Interface edits in a minibinder against a GNAT family acetyltransferase

The target is a GNAT family acetyltransferase from Rubellimicrobium.

Target sequence: MDLRIRPAELDDAPFLVPLVNEADGGMPLAIWTSLARPGENPWDVGLRRVKSDDTPVSWRMAWIAEDAGRPVGALIVHQLAETPEQLEATIMSPLWVPFVELELLASDSGYIKTLTVIEPLRGRGLGTQLLRFAERFRGPEGMSTIVGNHDEASRRFFERHGFAEAARRPMVKDGWQTPGTEWILLRKP

Starting binder sequence: SRNFDYIRNMVRSYRRRGKLLSPQLQENLREFLGFDEEELEAYRERAEELPDDIEDEEDFRRFFRR

This is the structural model for those sequences.
């Protein structure tokens, strides 16, 4: 299967938003819902964050995987800062607290925030192509990502490619439901 | 450019860890910014002298072209 991986453009944001949410088990949507004003669509909150230049899910840090010209996957990857800006998310929602604690343990790594292939095309080696592309963003402390403990397919995928569990934290579930119970930090040196 | 945004962030991380001469970062300069061998040699000689307030891609490139 011939994948082309290209930089995202602003107009890719609607494609990215649902993938960002899915990559973190639906936690983003719960948070966007809590941030939405009365009558505001929570998905529009997410869209604004992806369209912004300054968020961890910005289109500017995203790559689109295409099959025959059609978007079929995405990668959001960037260096994790050592700074207190990672703590800003905890002010927005307590749901982020355990996730941010794990991110702070992986400062100066190339951090895979989102690596997603659309569901009909999963299991065909496309994730491997995205992960190989992501290696170019390796930091001085290697690569990192966070997965939920219920997502065994993702855990096996990353572990097969040299990632190993470095830490885990219990999920906060107030206002959010998922089969998972823990966030797991995976690192590859 | 977007490529420079990545390089700027990587340089900050590698500088913080004392690893500006890492082969990985040099390969990234070649791949993302198209550095040739003369520019990479200049980088190896001058990277530790790079001002920490360079935000512009043109200024970054100029620092390594002399």
């Amino acid at each position: 299967m011939d994948l082309r991986i290209r930089p995202a453009e602003l107009d890719d944001a609607p494609f990215l938003v649902p993938l960002v949410n899915e990559a973190d088990g639906g936690m983003p949507l719960a948070i966007w819902t809590s941030l939405a004003r009365p009558g505001e669509n929570p998905w529009d909150v997410g869209l604004r964050r992806v369209k912004s230049d300054d968020t961890p899910v910005s289109w500017r840090m995203a790559w689109i995987a295409e099959d025959a010209g059609r978007p079929v996957g995405a990668l959001i990857v960037h260096q994790l800062a050592e700074t207190p800006e990672q703590l800003e998310a905890t002010i927005m929602s307590p749901l982020w607290v355990p996730f941010v604690e794990l991110e702070l343990l992986a400062s100066d790594s190339g951090y895979i925030k989102t690596l997603t292939v659309i569901e009909p095309l999963r299991g065909r080696g496309l994730g491997t192509q995205l992960l190989r592309f992501a290696e170019r963003f390796r930091g001085p402390e290697g690569m990192s990502t966070i997965v939920g403990n219920h997502d065994e397919a993702s855990r096996r995928f990353f572990e097969r490619h040299g990632f190993a569990e470095a830490a885990r934290r219990p999920m906060v579930k107030d206002g959010w439901q998922t089969p998972g119970t823990e966030w797991i930090l995976l690192r590859k040196p | 450019s977007r490529n420079f945004d990545y390089i700027r962030n990587m340089v900050r991380s590698y500088r913080r860890r004392g690893k500006l001469l890492s082969p990985q970062l040099q390969e990234n300069l070649r791949e993302f910014l198209g550095f040739d061998e003369e520019e990479l040699e200049a980088y190896r000689e001058r990277a530790e002298e790079l001002p920490d307030d360079i935000e512009d891609e043109e200024d970054f490139r100029r620092f390594f072209r002399r």

All structures and effects on binding described here are computed, and none has been measured.

The first trial puts alanine in place of binder Ser13, which hydrogen-bonds to target Asp108 and rests against Pro140. The edit is predicted to be tolerated, without gain, and the starting design remains the baseline. Alanine touches both residues but cannot form the bond, which therefore seems dispensable.

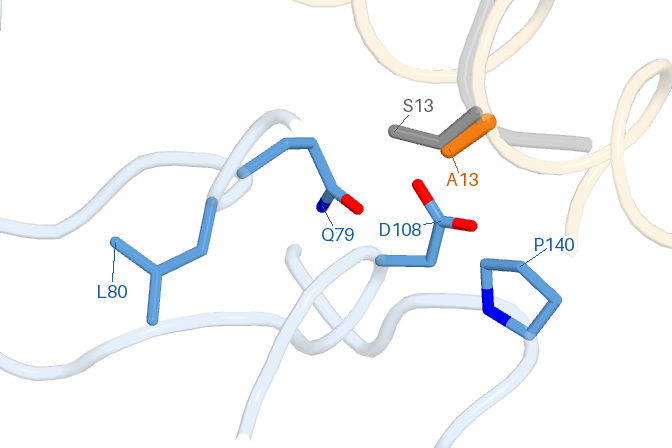
Alanine (orange) in place of Ser13 (gray), with target Asp108 and Pro140 in blue. Each close-up shows one of several predicted models, with close polar atoms joined by dashes; the discussion ignores those that don't recur across predictions.

The second trial combines histidine in place of Arg2 and Arg17 with alanine in place of Arg16. Binder Arg2 hydrogen-bonds to the target backbone at Ala8, Arg60 and Ala62. The other arginines form salt bridges with target Asp108, and Arg17 also pairs with Glu141. Computed binding goes down sharply. No reliable bound arrangement emerges, plausibly because the shorter, largely uncharged replacements cannot reproduce these interactions.

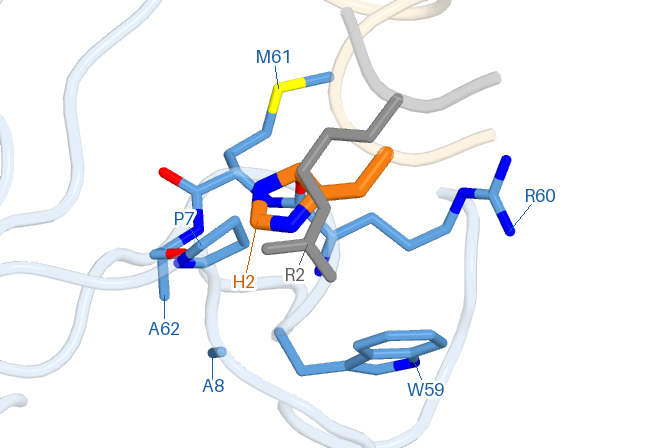
Histidine in place of Arg2, with target Ala8, Arg60 and Ala62.

The third trial places glycine at Asp5 and alanine at Met10 and Ser13. Binder Asp5 pairs with target Arg60, Met10 lies against target Gln79 and Phe137, and Ser13 bonds to target Asp108. The combination is predicted to be damaging. The salt bridge and most of the methionine's packing disappear, and binder Tyr6 changes hydrogen-bond partners. Since Ala13 alone is tolerated, the other edits are the likelier cause; glycine may also loosen the helix.

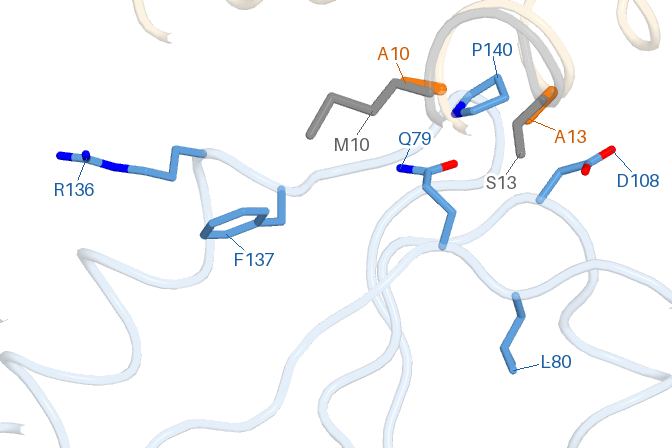
Alanine in place of Met10 and Ser13, with target Gln79, Asp108 and Phe137.

Next come isoleucine in place of Arg2, phenylalanine in place of Lys19 and glutamine in place of Phe32. Like Arg2, the loop residue Lys19 bonds to target backbone, in its case at Pro140, while Phe32 on the second helix covers target Arg136 and Phe137. Computed binding falls steeply, and the binder's placement becomes uncertain. Losing Arg2 may contribute, but the effects cannot be separated.

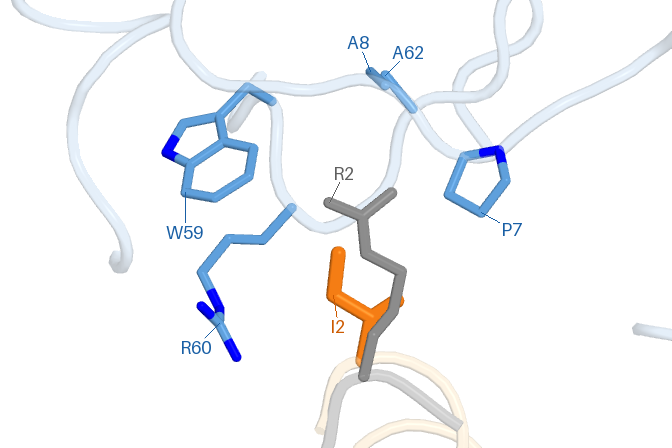
Isoleucine in place of Arg2, overlaid on the baseline pose, with target Ala8, Arg60 and Ala62.

The fifth trial has arginine in place of Met10, proline in place of Tyr14 and leucine in place of Gln24. Met10 contacts target Gln79 and Phe137, Tyr14 lies along the target loop from Arg138 to Pro140, and Gln24 only grazes the surface around target Arg136. These edits are predicted to be severely damaging. There is no dependable complex to interpret, although proline, lacking a backbone amide hydrogen, could disrupt the first helix.

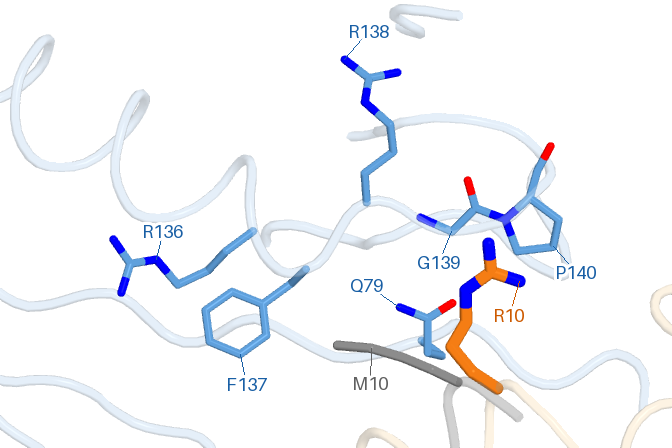
Arginine in place of Met10, overlaid on the baseline pose, with target Gln79 and Phe137.

The sixth trial puts isoleucine in place of Tyr6, glutamine in place of Asn9 and asparagine in place of Lys19. Tyr6 hydrogen-bonds to target Met61 and Trp63 and touches Phe137; Asn9 meets target Gln79, and Lys19 bonds to target Pro140. Computed binding is essentially unchanged, and the baseline stands. Ile6 retains packing against Trp63 and Phe137, and Gln9 still meets Gln79. The Pro140 bond is lost, perhaps offset by a new one from binder Gln24 to the backbone of target Arg136.

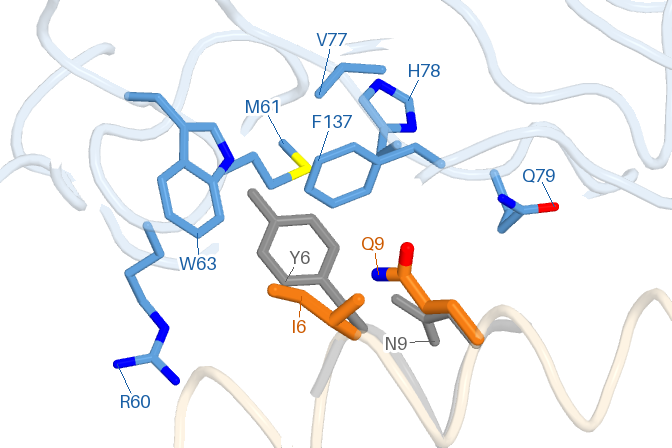
Isoleucine in place of Tyr6 and glutamine in place of Asn9, with target Trp63, Gln79 and Phe137.

Tryptophan in place of Met10 enlarges the side chain facing target Gln79 and Phe137. This edit is predicted to be tolerated but is not retained. The indole keeps that packing and bonds to the backbone of target Arg138, while binder Tyr14, Lys19 and Asn28 lose their bonds to target backbone. Gains and losses may cancel.

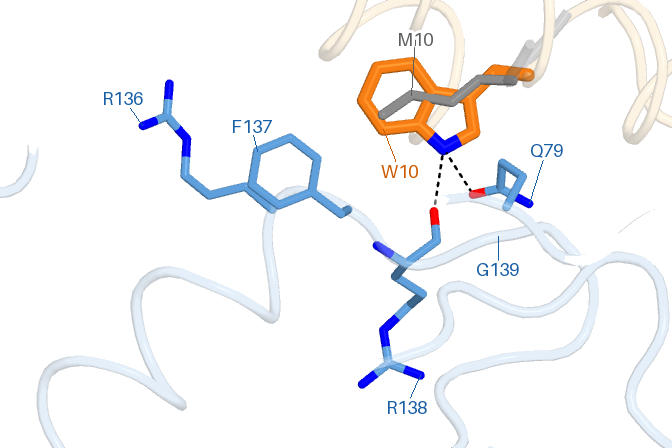
Tryptophan in place of Met10, with target Gln79, Phe137 and Arg138.

The eighth trial tests arginine in place of Phe32, the ring lying against target Arg136 and Phe137. Computed binding goes down markedly. The new side chain still touches Phe137 but brings positive charge close to Arg136, making repulsion a likely explanation.

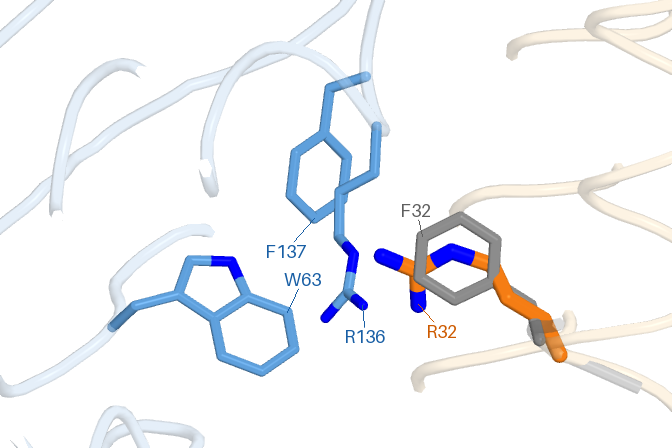
Arginine in place of Phe32, with target Arg136 and Phe137.

The ninth trial puts methionine in place of Tyr6, which contacts target Met61, Trp63 and Phe137. Computed binding goes up, and this variant becomes the baseline. Methionine gives up the tyrosine's hydrogen bonds but stays against both aromatic rings. Binder Arg2 and Gln24 gain bonds to the target backbone at Trp59 and Arg136, respectively. A flexible, unbranched side chain may let the surrounding interface settle more favorably.

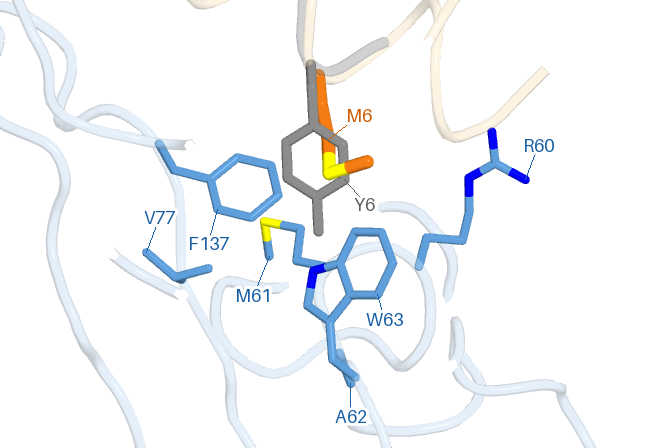
Methionine in place of Tyr6, with target Met61, Trp63 and Phe137.

On this baseline, glutamate in place of Arg2 reverses the charge of a residue bonded to the target backbone at Ala8, Trp59, Arg60 and Ala62. The edit is predicted to be highly damaging. Glutamate touches Trp59 and Arg60 but makes none of those bonds, and binder Lys19 and Glu31 also lose contacts. The site probably favors arginine's ability to donate hydrogen bonds to backbone carbonyls.

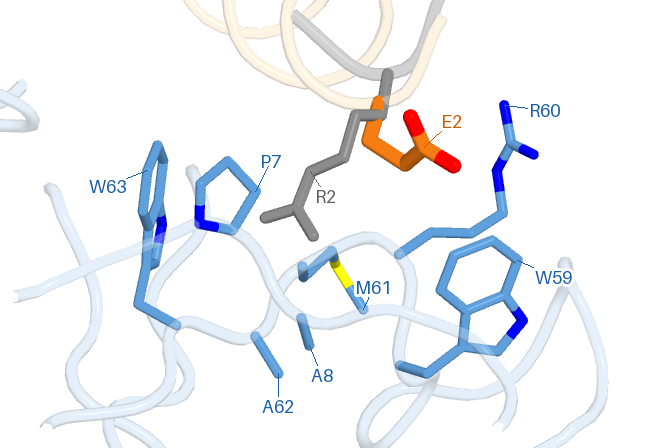
Glutamate in place of Arg2, with target Ala8, Trp59, Arg60 and Ala62.

The eleventh trial combines leucine in place of Met6, glutamine in place of Ser13 and glutamate in place of Gln24. The old residues contact target Trp63 and Phe137, Asp108 and Pro140, and Arg136, respectively. A large drop in computed binding follows, with no trustworthy placement of the binder. Crowding at position 13, where serine and alanine both fit, is one possibility, but no contacts establish the cause.

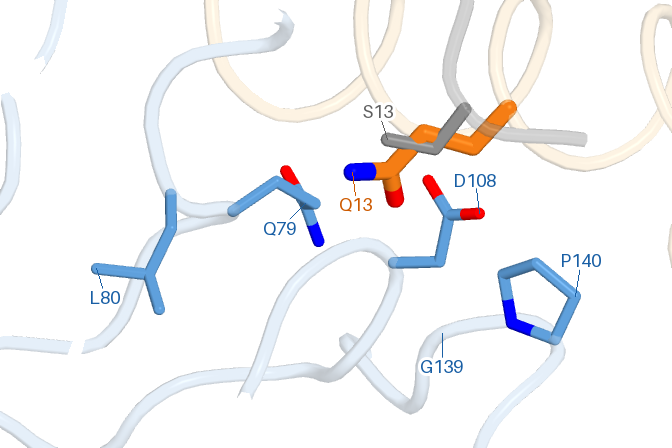
Glutamine in place of Ser13, with target Asp108 and Pro140.

The twelfth trial has asparagine in place of Arg2 and isoleucine in place of Met6 and Arg16. These residues engage the target backbone around Arg60, the target's Trp63 and Phe137 rings, and its Asp108, respectively. Computed binding goes far down. Asn2 keeps only the Ala62 hydrogen bond, and Ile16 scarcely reaches Asp108. Ile6 still meets both rings, so the missing arginines are the more probable cause.

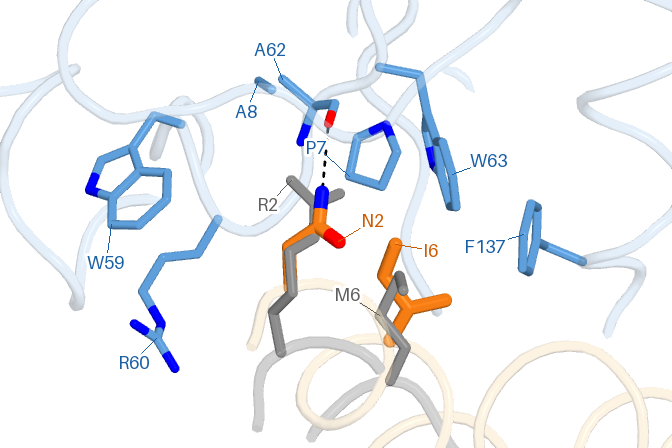
Asparagine in place of Arg2 and isoleucine in place of Met6, with target Ala62, Trp63 and Phe137.

The thirteenth trial puts glutamine in place of Met6, phenylalanine in place of Glu31 and aspartate in place of Phe32. Met6 and Phe32 both touch target Trp63 and Phe137; Phe32 also contacts target Arg136, with which Glu31 forms a salt bridge. Together the edits are predicted to be advantageous, and all enter the baseline. Gln6 bonds to the backbone of target Val77 while staying against Phe137, Asp32 takes over the salt bridge, and Phe31 makes no persistent contact. Binder Tyr14 gains a bond to target Gly139, though Arg2 now hydrogen-bonds only to Ala8. The new polar pairings may outweigh the losses, but no single edit can be credited.

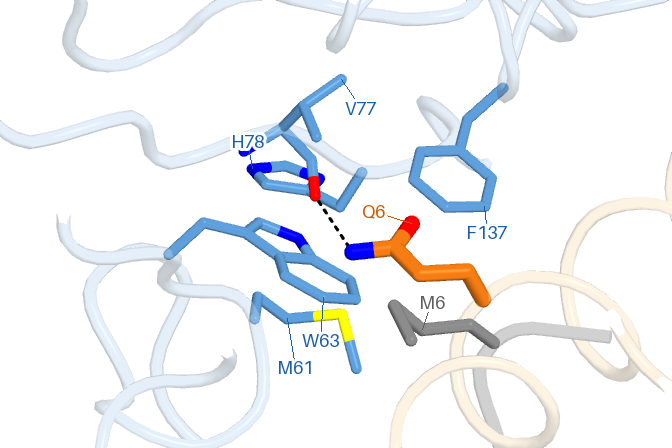
Glutamine in place of Met6, with target Trp63, Val77 and Phe137.

Next are asparagine in place of Tyr14, serine in place of Arg16 and alanine in place of Arg17. The tyrosine bonds to the target backbone at Arg138 and Gly139, and the arginines engage the target's acidic patch of Asp108 and Glu141. The set is predicted to be strongly damaging. No well-defined complex remains, plausibly because loop packing and charge pairing are removed together.

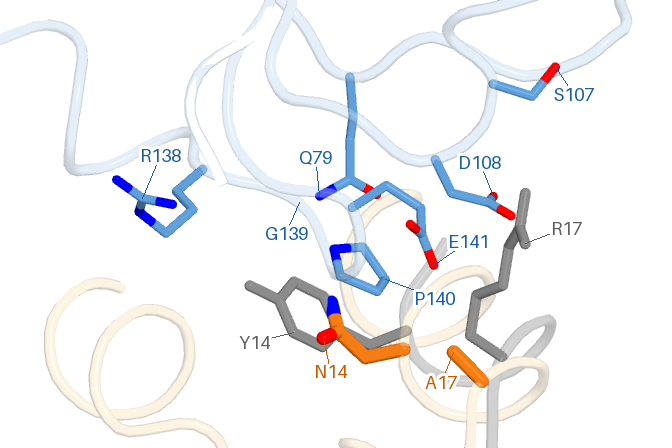
Asparagine in place of Tyr14 and alanine in place of Arg17, with target Asp108, Pro140 and Glu141.

Lysine in place of Asp32 changes the salt-bridge partner of target Arg136. Computed binding goes down steeply, and the binder cannot be placed reliably. As with arginine at this position, repulsion from Arg136 is the likely reason.

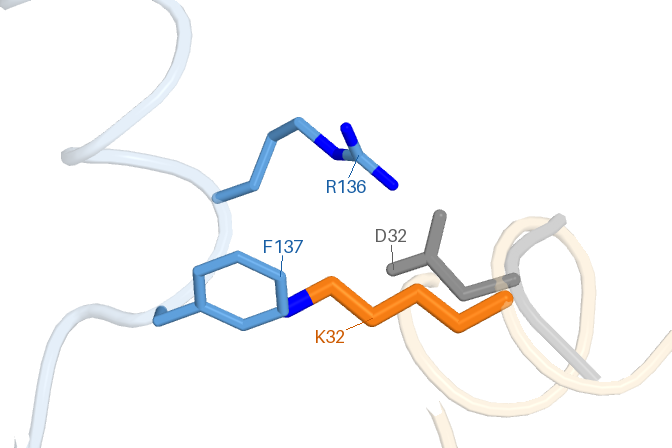
Lysine in place of Asp32, overlaid on the baseline pose, with target Arg136 and Phe137.

The sixteenth trial tests aspartate in place of Asn9, which touches target Gln79. Computed binding holds about level, and the baseline is kept. Aspartate preserves the contact, presumably through its similar shape, and binder Arg2 adds contact with target Trp63.

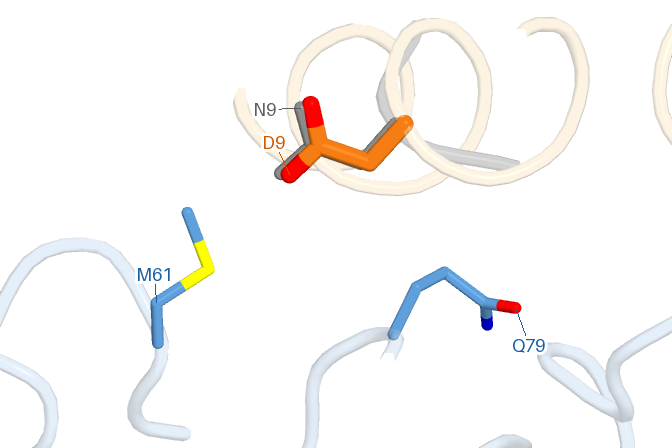
Aspartate in place of Asn9, with target Met61 and Gln79.

The best design overall comes from the thirteenth trial. It differs from the start by Gln6, Phe31 and Asp32, has higher computed binding, and forms a confidently predicted interface.

Final binder sequence: SRNFDQIRNMVRSYRRRGKLLSPQLQENLRFDLGFDEEELEAYRERAEELPDDIEDEEDFRRFFRR

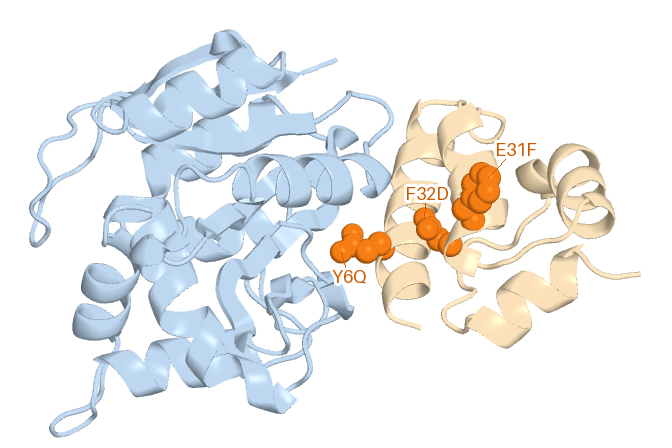
The final complex, with the target pale blue, the binder pale orange and side chains differing from the start as orange spheres.

Against this target, the predictions favor an interface carried mainly by the binder's first helix, with arginine at position 2 donating hydrogen bonds to the target backbone. Position 6 suits a flexible side chain against target Phe137: methionine, or glutamine alongside the edits at 31 and 32. Combined edits suggest, less directly, keeping Asp5 opposite target Arg60, a sizeable hydrophobic residue at 10, Tyr14 along the target's Pro140 loop, and Arg16 and Arg17 facing its acidic patch. Position 13 accepts serine or alanine, and position 9 tolerates similar polar residues. On the second helix, position 32 can meet target Arg136 with an aromatic ring or, as in the best design, an acid. The clearest things to avoid are positive charge at 32 and negative charge at 2; proline or glycine within the first helix is also suspect.